The surface this nanobody covered was a patch of strands and loops, with a little helix, where hydrophobic side chains lay among polar and charged ones. It belonged to a PEP-CTERM protein-sorting domain-containing protein from an unclassified Sphingomonas. All structures and binding outcomes here were computed, and none was measured.

Target sequence: MRITMKAAFAMAAIGLAPVSAEAATLMVGPLAAVGMGPQGTTGNSILTYAVGANAHITAVRHALTLTTVGYSWLNEQVVLFGNSEETRAAWTPGYELAEHGTMTYTGMTDLTAIGLDFFLLEDGLLKLEFTDIYNDGVEGRAFWQDVRLEITYDTGMARVPEPASWALMIVGIGAVGGAARYRRRPMRVTVG

Starting nanobody, the first lead: QVQLVESGGGLVQAGDSLRLSCAASGRIFSYMKMGWFRQAPGKERERVASISPNGGYTDYADSVKGRFTISRDNAKRTLYLQMNTLKPEDTAVYYCAAWNLAGYDYWGQGTQVTVSS

Predicted complex (target, then binder):
């Protein structure tokens, strides 16, 4: 029974070693999004992903291009992350630039290290909303392009294989281009 | 643009209470996790308390648990720290902070709290 012992040992080792419930990755994008105004403004891009009941969101790696025009500034464009009931984290990749323009942002954030980790609810839904927090619904002011996110989570449950995980993605994506916002700072001058 | 300004610090005696306030001047404030940090002379800055965007979740350093209470009023864009039963060890500059997921954060300039024995 050498093969049975090897198979049983490998199965046990794989089952224990994979602890496949420890960490998994949700791949978001590439996609485009728009922000039209504060949270809940009609036309904000909203993305909802079926990740898994009570999943623990622990890290985010990002790459994206953000374009703002007119009175919308890069530091006023915010992505809101949360569960189905409330926002748990705000994300402002253009934080340092109080001006309009086009910038590419890349980075990785360990949410647990900075206390922004959070749990999904029993419905297992991760919600993202793209906002332009000083815009009052004016179109054409902020465009998120080539958005790619790698969201790390731990479910404590069996891991969904990559193809299945991809197929579970729920898309509530706002349109590329055309969706626009306007702001109240006329002194801004396009430099780039 | 978010700007955080602390107030309510001062000189008090051990056992006294103080309430710190942090005024935020931006709409993003209501969406952010916020907290209080403190730094005593010659020490590293340490977390005192934190609160979720809607106020539903709070967390405290062990050294202040049961004595301090964090709260927020999003309509007034204000964060609070009620500090009861103050000890000389609580002497520090207290900072209001708000977190951005992308690794950027917002900080006030601080308010001094001095607790004499």
């Amino acid at each position: 029974m050498r093969i049975t012992m090897k198979a049983a040992f490998a199965m046990a080792a794989i089952g224990l070693a994979p602890v496949s419930a420890e960490a998994a990755t949700l791949m978001v994008g590439p996609l485009a999004a728009v922000g039209m105004g504060p949270q809940g403004t009609t036309g904000n891009s909203i993305l909802t992903y079926a990740v898994g009941a009570n999943a623990h969101i622990t890290a985010v790696r990002h790459a994206l291009t953000l374009t703002t025009v007119g009175y919308s500034w890069l530091n006023e464009q915010v992505v809101l992350f949360g569960n189905s009931e409330e926002t748990r984290a705000a994300w402002t990749p253009g934080y340092e630039l109080a001006e309009h323009g086009t910038m590419t942002y890349t980075g990785m954030t360990d949410l647990t290290a900075i206390g922004l980790d959070f749990f999904l609810l029993e419905d297992g839904l991760l919600k993202l909303e793209f906002t332009d927090i000083y815009n009052d619904g004016v179109e054409g002011r902020a465009f998120w392009q080539d958005v790619r996110l790698e969201i790390t989570y731990d479910t404590g449950m069996a891991r969904v294989p990559e193809p299945a995980s991809w197929a579970l993605m729920i898309v509530g994506i706002g349109a590329v281009g055309g969706a626009a916002r306007y702001r109240r700072r006329p002194m801004r001058v396009t430099v780039g | 643009q978010v700007q955080l300004v602390e107030s309510g610090g001062g000189l008090v005696q051990a056992g006294d209470s103080l309430r710190l306030s942090c005024a935020a001047s931006g709409r993003i404030f209501s969406y952010m996790k916020m907290g209080w940090f403190r730094q005593a002379p010659g020490k590293e800055r340490e977390r005192v308390a934190s609160i979720s965007p809607n106020g539903g979740y709070t967390d405290y350093a062990d050294s202040v648990k049961g004595r301090f209470t964090i709260s927020r009023d999003n309509a007034k864009r204000t964060l609070y720290l009620q500090m009861n039963t103050l000890k000389p060890e609580d002497t520090a500059v207290y900072y209001c902070a708000a977190w951005n997921l992308a690794g950027y954060d917002y900080w006030g300039q601080g308010t001094q709290v001095t607790v004499s024995s």

Residues are numbered sequentially along each chain, without an antibody numbering scheme. Every substitution was made in the nanobody, on the current lead, meaning the best design up to that point.

## Leu101→His

Leu101, in CDR3, rested against the target's Val60, Phe81, Trp91 and Leu111, while its backbone hydrogen-bonded to Ala90 and Thr109. For the Leu101→His mutant, binding was expected to be far weaker than the current lead's. No reliable complex emerged, probably because a polar ring was poorly suited to such greasy surroundings.

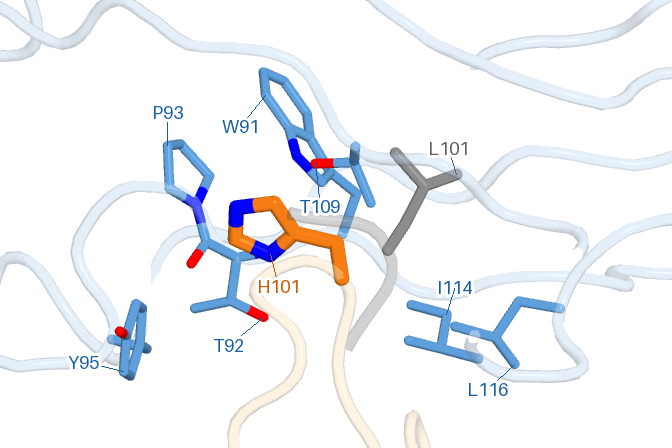
Leu101→His near Trp91, Thr109 and Leu116, with the old side chain in gray, the new one in orange and target residues in blue. Each close-up shows one of several predicted models, with close polar atoms joined by dashes; only those that persist from model to model count as bonds in the text.

## Asn100→Asp

Next door, Asn100 made a hydrogen bond to the target's Thr92. With Asn100→Asp, predicted affinity improved greatly, and this mutant became the lead. Asp100 kept that bond, added one to the Thr92 backbone, and lay against Trp91 and Thr92. A carboxylate is a strong hydrogen-bond acceptor, which plausibly outweighed the loss of the bond from the binder's Trp99 to the Ile114 backbone as the nanobody repositioned.

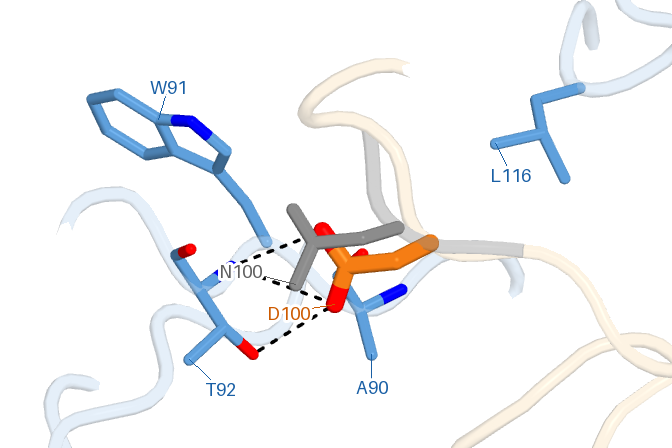
Asn100→Asp beside the target's Ala90, Trp91 and Thr92.

## Pro53→Asp

Pro53, in CDR2, sat against the target's Thr87 and Arg88. The model suggested that Pro53→Asp severely hindered recognition. It found no dependable binding arrangement, despite the nearby arginine. Proline's compact ring and restricted backbone may have mattered more than a possible charge pair.

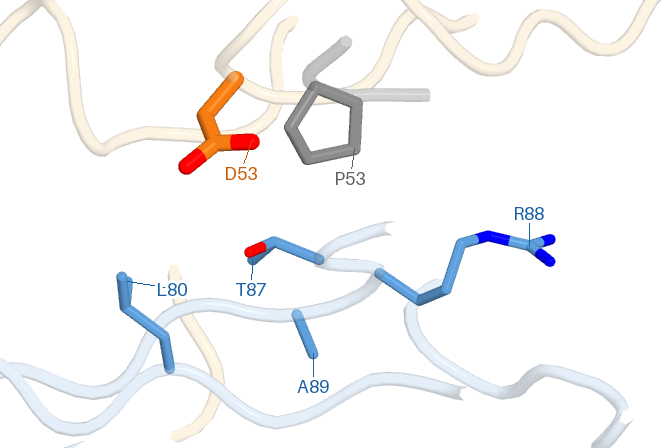
Pro53→Asp with the target's Thr87, Arg88 and Ala89.

## Gly26→Leu

Gly26, in CDR1, only grazed the target's Tyr134. For Gly26→Leu, we expected weaker binding than the current lead's. Leucine found no lasting contact, and although the binder's Lys33 now touched Gly115, its Arg27 lost hydrogen bonds to Ile133 and Tyr134. Glycine's flexibility may have helped place that neighboring arginine.

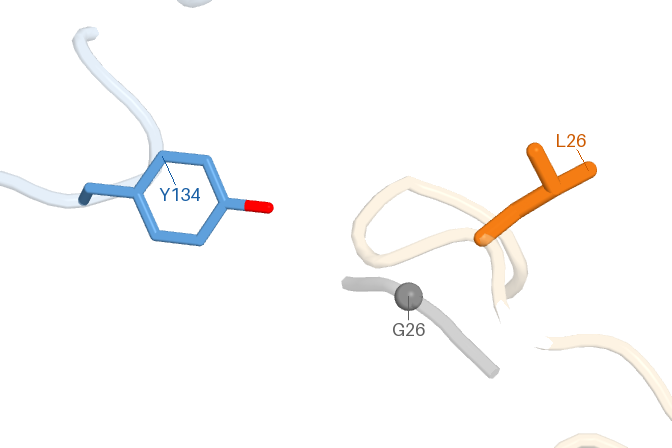
Gly26→Leu next to the target's Tyr134.

## Leu101→Ile

In the current lead, Leu101 contacted the target's Phe81, Trp91, Thr109 and Leu111. With Leu101→Ile, computed affinity improved, and the substitution joined Asp100 in the lead.

Isoleucine kept those contacts and the backbone hydrogen bonds, and also packed against Ala89, Ala90 and Leu116. In the shifted complex, the binder's Trp99 regained its bond to Ile114, though Asn54 lost its bond to Glu86. Branching closer to the backbone apparently fitted this hydrophobic pocket better.

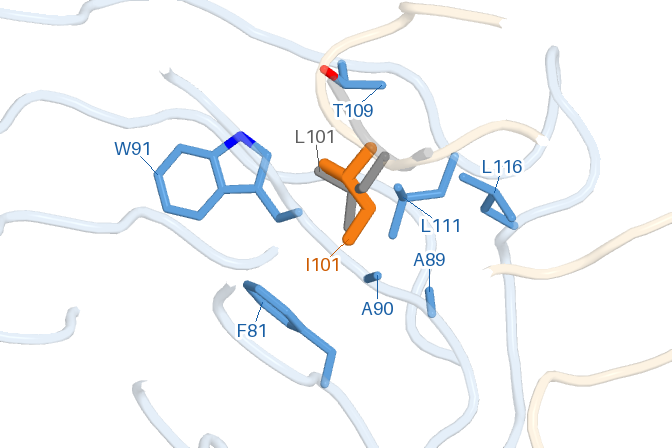
Leu101→Ile among the target's Phe81, Trp91, Leu111 and Leu116.

## Tyr57→Trp

Tyr57, in CDR2, hydrogen-bonded to the target's Asn83 and leaned on Glu86 and Arg88. The model suggested that Tyr57→Trp strongly impaired recognition. Of those partners, tryptophan retained only Arg88. Its larger ring may have been too bulky to settle here while making a polar contact.

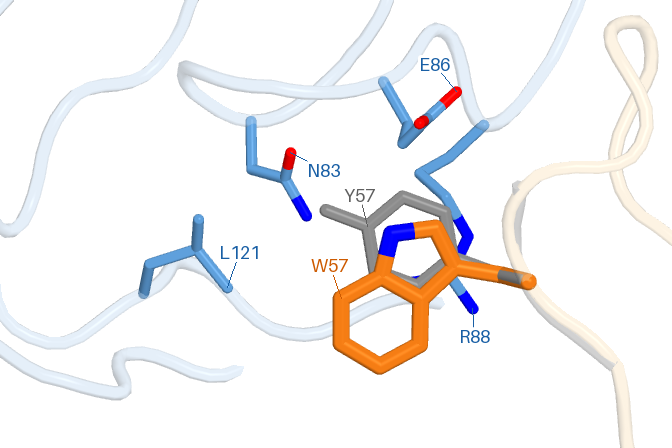
Tyr57→Trp near the target's Asn83, Glu86 and Arg88, with the old binder laid onto the new pose.

## Asp100→Ile

Asp100 touched the target's Ala90 and Trp91 and hydrogen-bonded to Thr92, including its backbone. For Asp100→Ile, expected binding was much weaker than the current lead's. Isoleucine still touched Thr92, but its side chain could not form hydrogen bonds. The binder's Trp99 also let go of Ile114 and Leu116, and Ile101 lost its backbone bond to Thr109, suggesting that aspartate helped seat the whole loop.

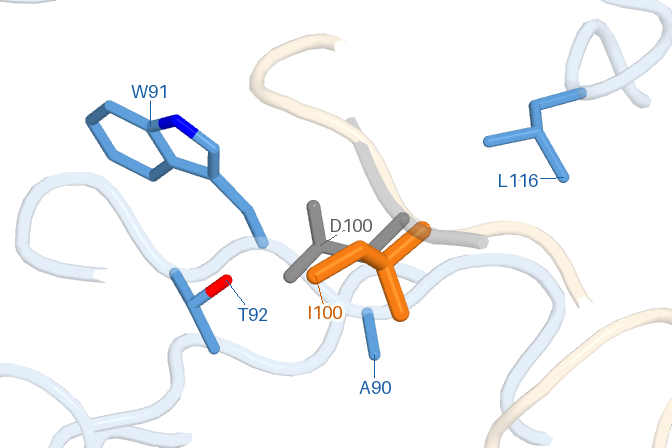
Asp100→Ile with the target's Ala90, Trp91 and Thr92.

## Tyr31→Leu

Tyr31, in CDR1, lay against the target's Leu80 and Ile133. With Tyr31→Leu, predicted affinity declined sharply. The model could not place the mutant with confidence. Leucine should suit such hydrophobic neighbors, so the contacts offered no clear explanation.

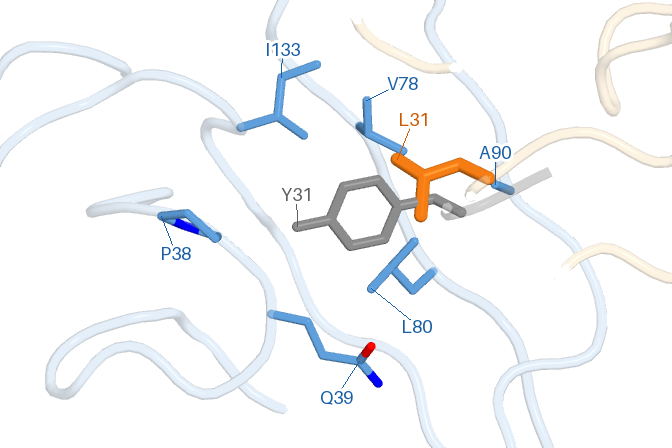
Tyr31→Leu near the target's Gln39, Leu80 and Ile133.

## Tyr104→Met

Tyr104, in CDR3, rested on the target's Tyr95. The model suggested that Tyr104→Met enhanced recognition, and it was carried forward with Asp100 and Ile101. Methionine touched Thr92 as well as Tyr95, and the binder's Ala102 also reached Thr92. A slimmer side chain may have let the loop settle closer.

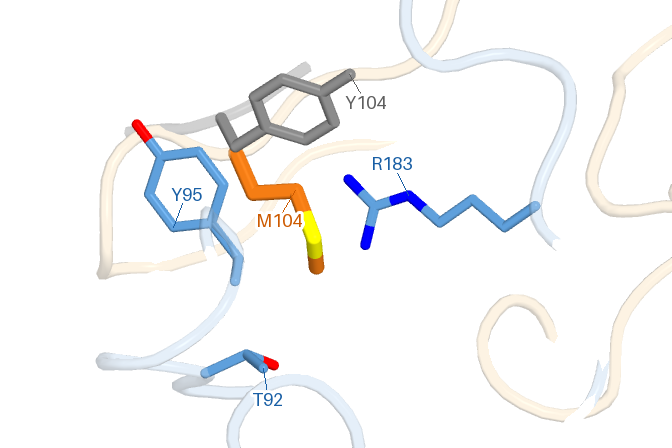
Tyr104→Met by the target's Thr92 and Tyr95, with the old binder laid onto the new pose.

## Pro53→Glu

Pro53 still lay against the target's Thr87 and Arg88. For Pro53→Glu, we expected far weaker binding than the current lead's. Glutamate touched only Thr87, and the binder's Tyr57 lost its bond to Asn83. As with aspartate, an acid seemed unable to replace proline's packing or its shaping of the loop.

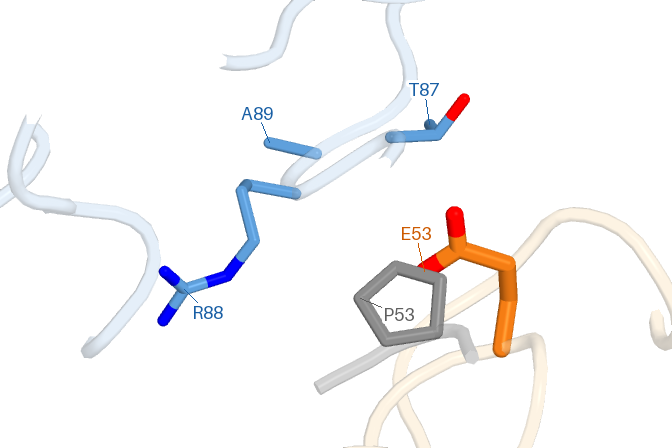
Pro53→Glu beside the target's Thr87 and Arg88.

## Asp100→Lys

Asp100 now touched the target's Ala90 and remained hydrogen-bonded to Thr92. With Asp100→Lys, modelled affinity fell steeply. Lysine contacted both residues but bonded to neither. The binder's Ile101 lost its bond to Thr109, and Tyr57 parted from Asn83 and Glu86. A long, positive donor was presumably a poor substitute for a short acceptor.

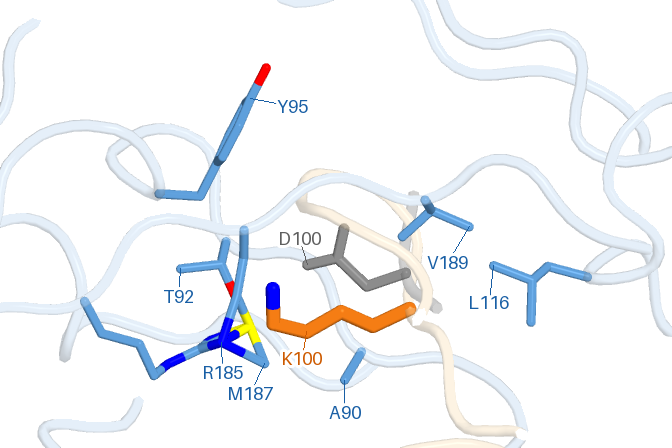
Asp100→Lys near the target's Ala90, Thr92 and Tyr95.

## Tyr106→His

Tyr106, at the end of CDR3, merely brushed the target's Arg181. The model suggested that Tyr106→His made little difference to recognition, so the lead was unchanged. Histidine made no consistent contact, but there had probably been little to lose at this peripheral position.

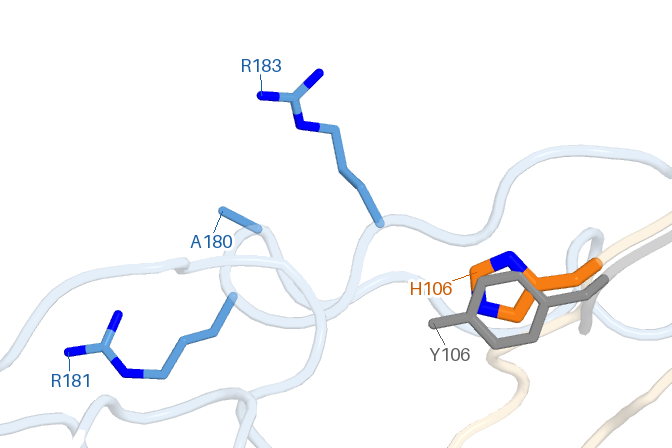
Tyr106→His near the target's Arg181 and Arg183.

## Tyr31→Ile

In the current lead, Tyr31 contacted the target's Leu80 and Ile133 and hydrogen-bonded to the Gln39 backbone. For Tyr31→Ile, expected binding was on par with the lead's, and tyrosine stayed.

Isoleucine gave up Gln39 and Ile133 but packed against Val78 and Leu80, while the binder's Asn54 recovered its bond to Glu86. The aromatic ring therefore seemed dispensable. Leucine's much poorer showing might reflect its different branching, although it was tried on an earlier lead.

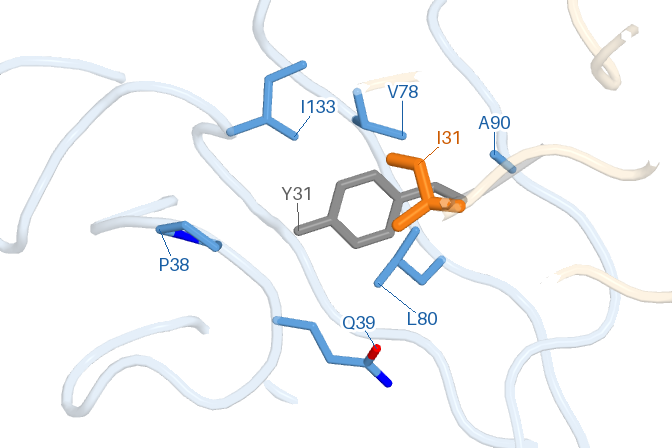
Tyr31→Ile with the target's Val78, Leu80 and Ile133.

## Ser52→Arg

Ser52, in CDR2, made only glancing contact with the target's Glu86 and Arg88. With Ser52→Arg, predicted affinity dropped substantially. No trustworthy complex was obtained. Arginine may have lacked room or been repelled by Arg88, a reminder that light contact need not mean free space.

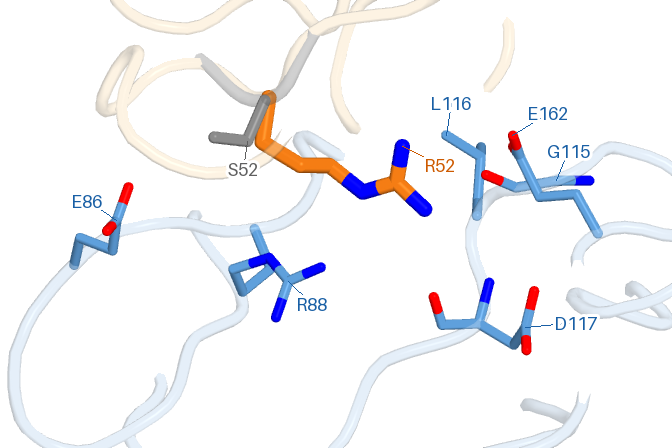
Ser52→Arg near the target's Glu86 and Arg88, with the mutant laid onto the earlier design's pose.

## Met104→Ile

Met104 lay against the target's Thr92 and Tyr95. The model suggested that Met104→Ile left recognition about the same, and methionine was retained. Isoleucine touched only Tyr95, so this residue's contact with Thr92 appeared optional. What methionine and isoleucine shared was a hydrophobic side chain smaller than tyrosine's.

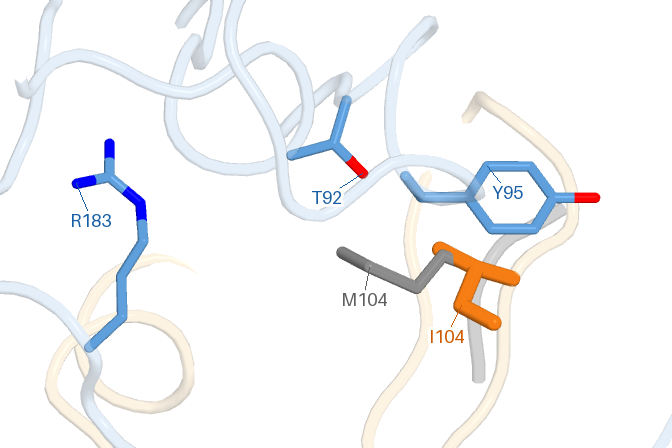
Met104→Ile beside the target's Thr92 and Tyr95.

## Ile28→Thr

Ile28, in CDR1, nestled against the target's Val78 and Ile133. For Ile28→Thr, we expected weaker binding than the current lead's. Threonine scarcely reached Ile133, and the binder's Arg27 lost its bond to that residue's backbone. The smaller, more polar side chain probably left this hydrophobic patch poorly covered.

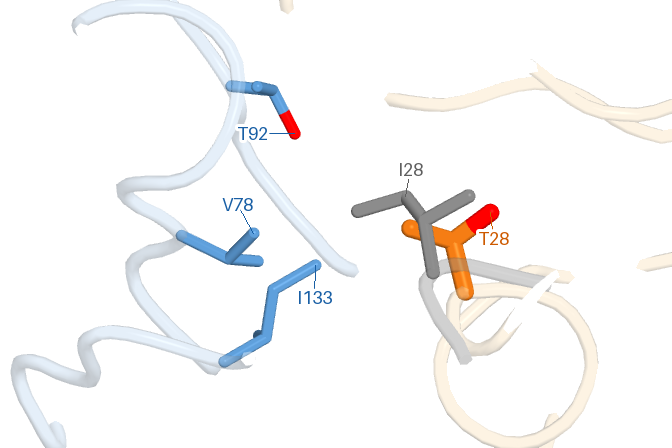
Ile28→Thr with the target's Val78 and Ile133.

## Tyr57→His

Tyr57 was bonded to the target's Asn83 and rested against Glu86 and Arg88. With Tyr57→His, computed affinity held steady, and the lead kept its tyrosine. Histidine lost Asn83 and Glu86, but both packed against Arg88 and hydrogen-bonded to it. Set beside tryptophan, this suggested that the site suited a modest ring able to find a polar partner.

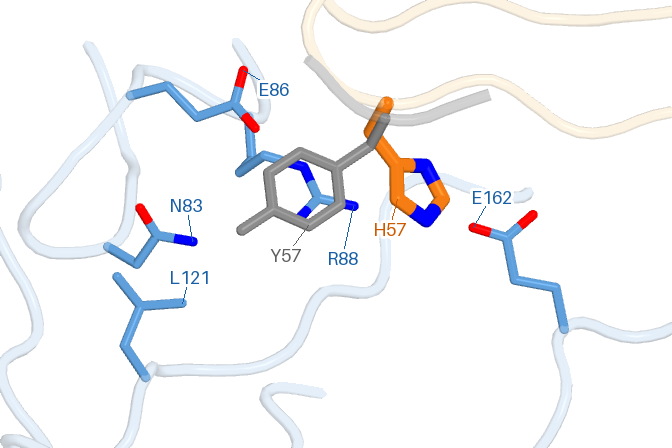
Tyr57→His near the target's Asn83, Glu86 and Arg88.

## Asp100→Thr

Asp100 sat against the target's Ala90, with hydrogen bonds to Thr92 and its backbone. The model suggested that Asp100→Thr greatly hindered recognition. Threonine touched both residues and kept a bond to Thr92, but not the one to its backbone. The binder's Gln1 picked up a contact with Tyr182, while Ile101 lost its bond to Thr109, just as with isoleucine and lysine at position 100. Polarity alone was apparently not enough, and aspartate's shape and charge probably mattered too.

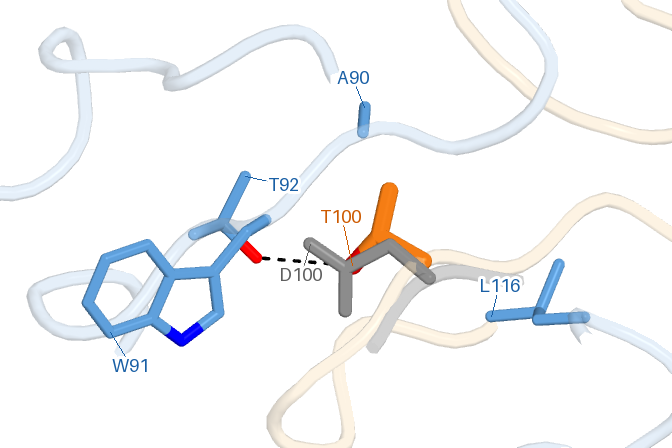
Asp100→Thr beside the target's Ala90, Trp91 and Thr92.

## What the predictions favor

The best design carried Asn100→Asp, Leu101→Ile and Tyr104→Met, all in CDR3. Its interface was modelled with confidence, and it was predicted to bind far better than the starting nanobody.

Final sequence: QVQLVESGGGLVQAGDSLRLSCAASGRIFSYMKMGWFRQAPGKERERVASISPNGGYTDYADSVKGRFTISRDNAKRTLYLQMNTLKPEDTAVYYCAAWDIAGMDYWGQGTQVTVSS

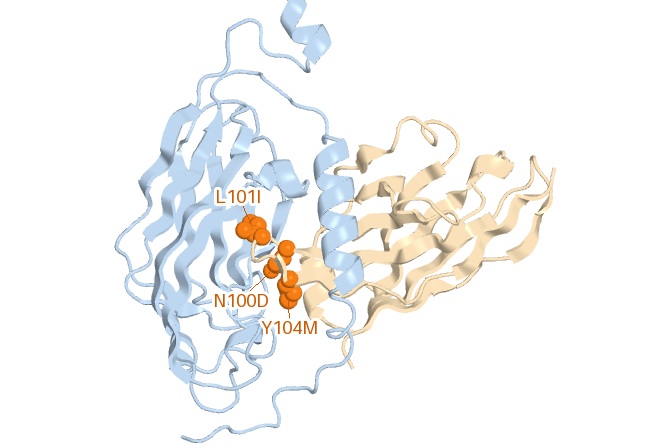
The final complex, with the target in pale blue, the binder in pale orange and the side chains that differ from the start as orange spheres.

The predictions favored a CDR3 that paired a polar anchor with a hydrophobic one. Binder position 100 did best with aspartate, hydrogen-bonded to the target's Thr92, and poorly with isoleucine, lysine or threonine. Position 101 preferred isoleucine in the pocket lined by Phe81, Trp91, Leu111 and Leu116, with its backbone bonded to Ala90 and Thr109, and did not tolerate histidine. Position 104 suited a medium-sized hydrophobic residue, methionine or isoleucine, against the target's Tyr95.

In CDR1, the predictions favored keeping Gly26 next to Arg27, and hydrophobic Ile28 against the target's Val78 and Ile133. Position 31 accepted tyrosine or isoleucine against Leu80, but not leucine. In CDR2, they favored a small Ser52, Pro53, and tyrosine or histidine at 57, all facing the target's Arg88. The substitutions to avoid there were arginine at 52, either acid at 53 and tryptophan at 57.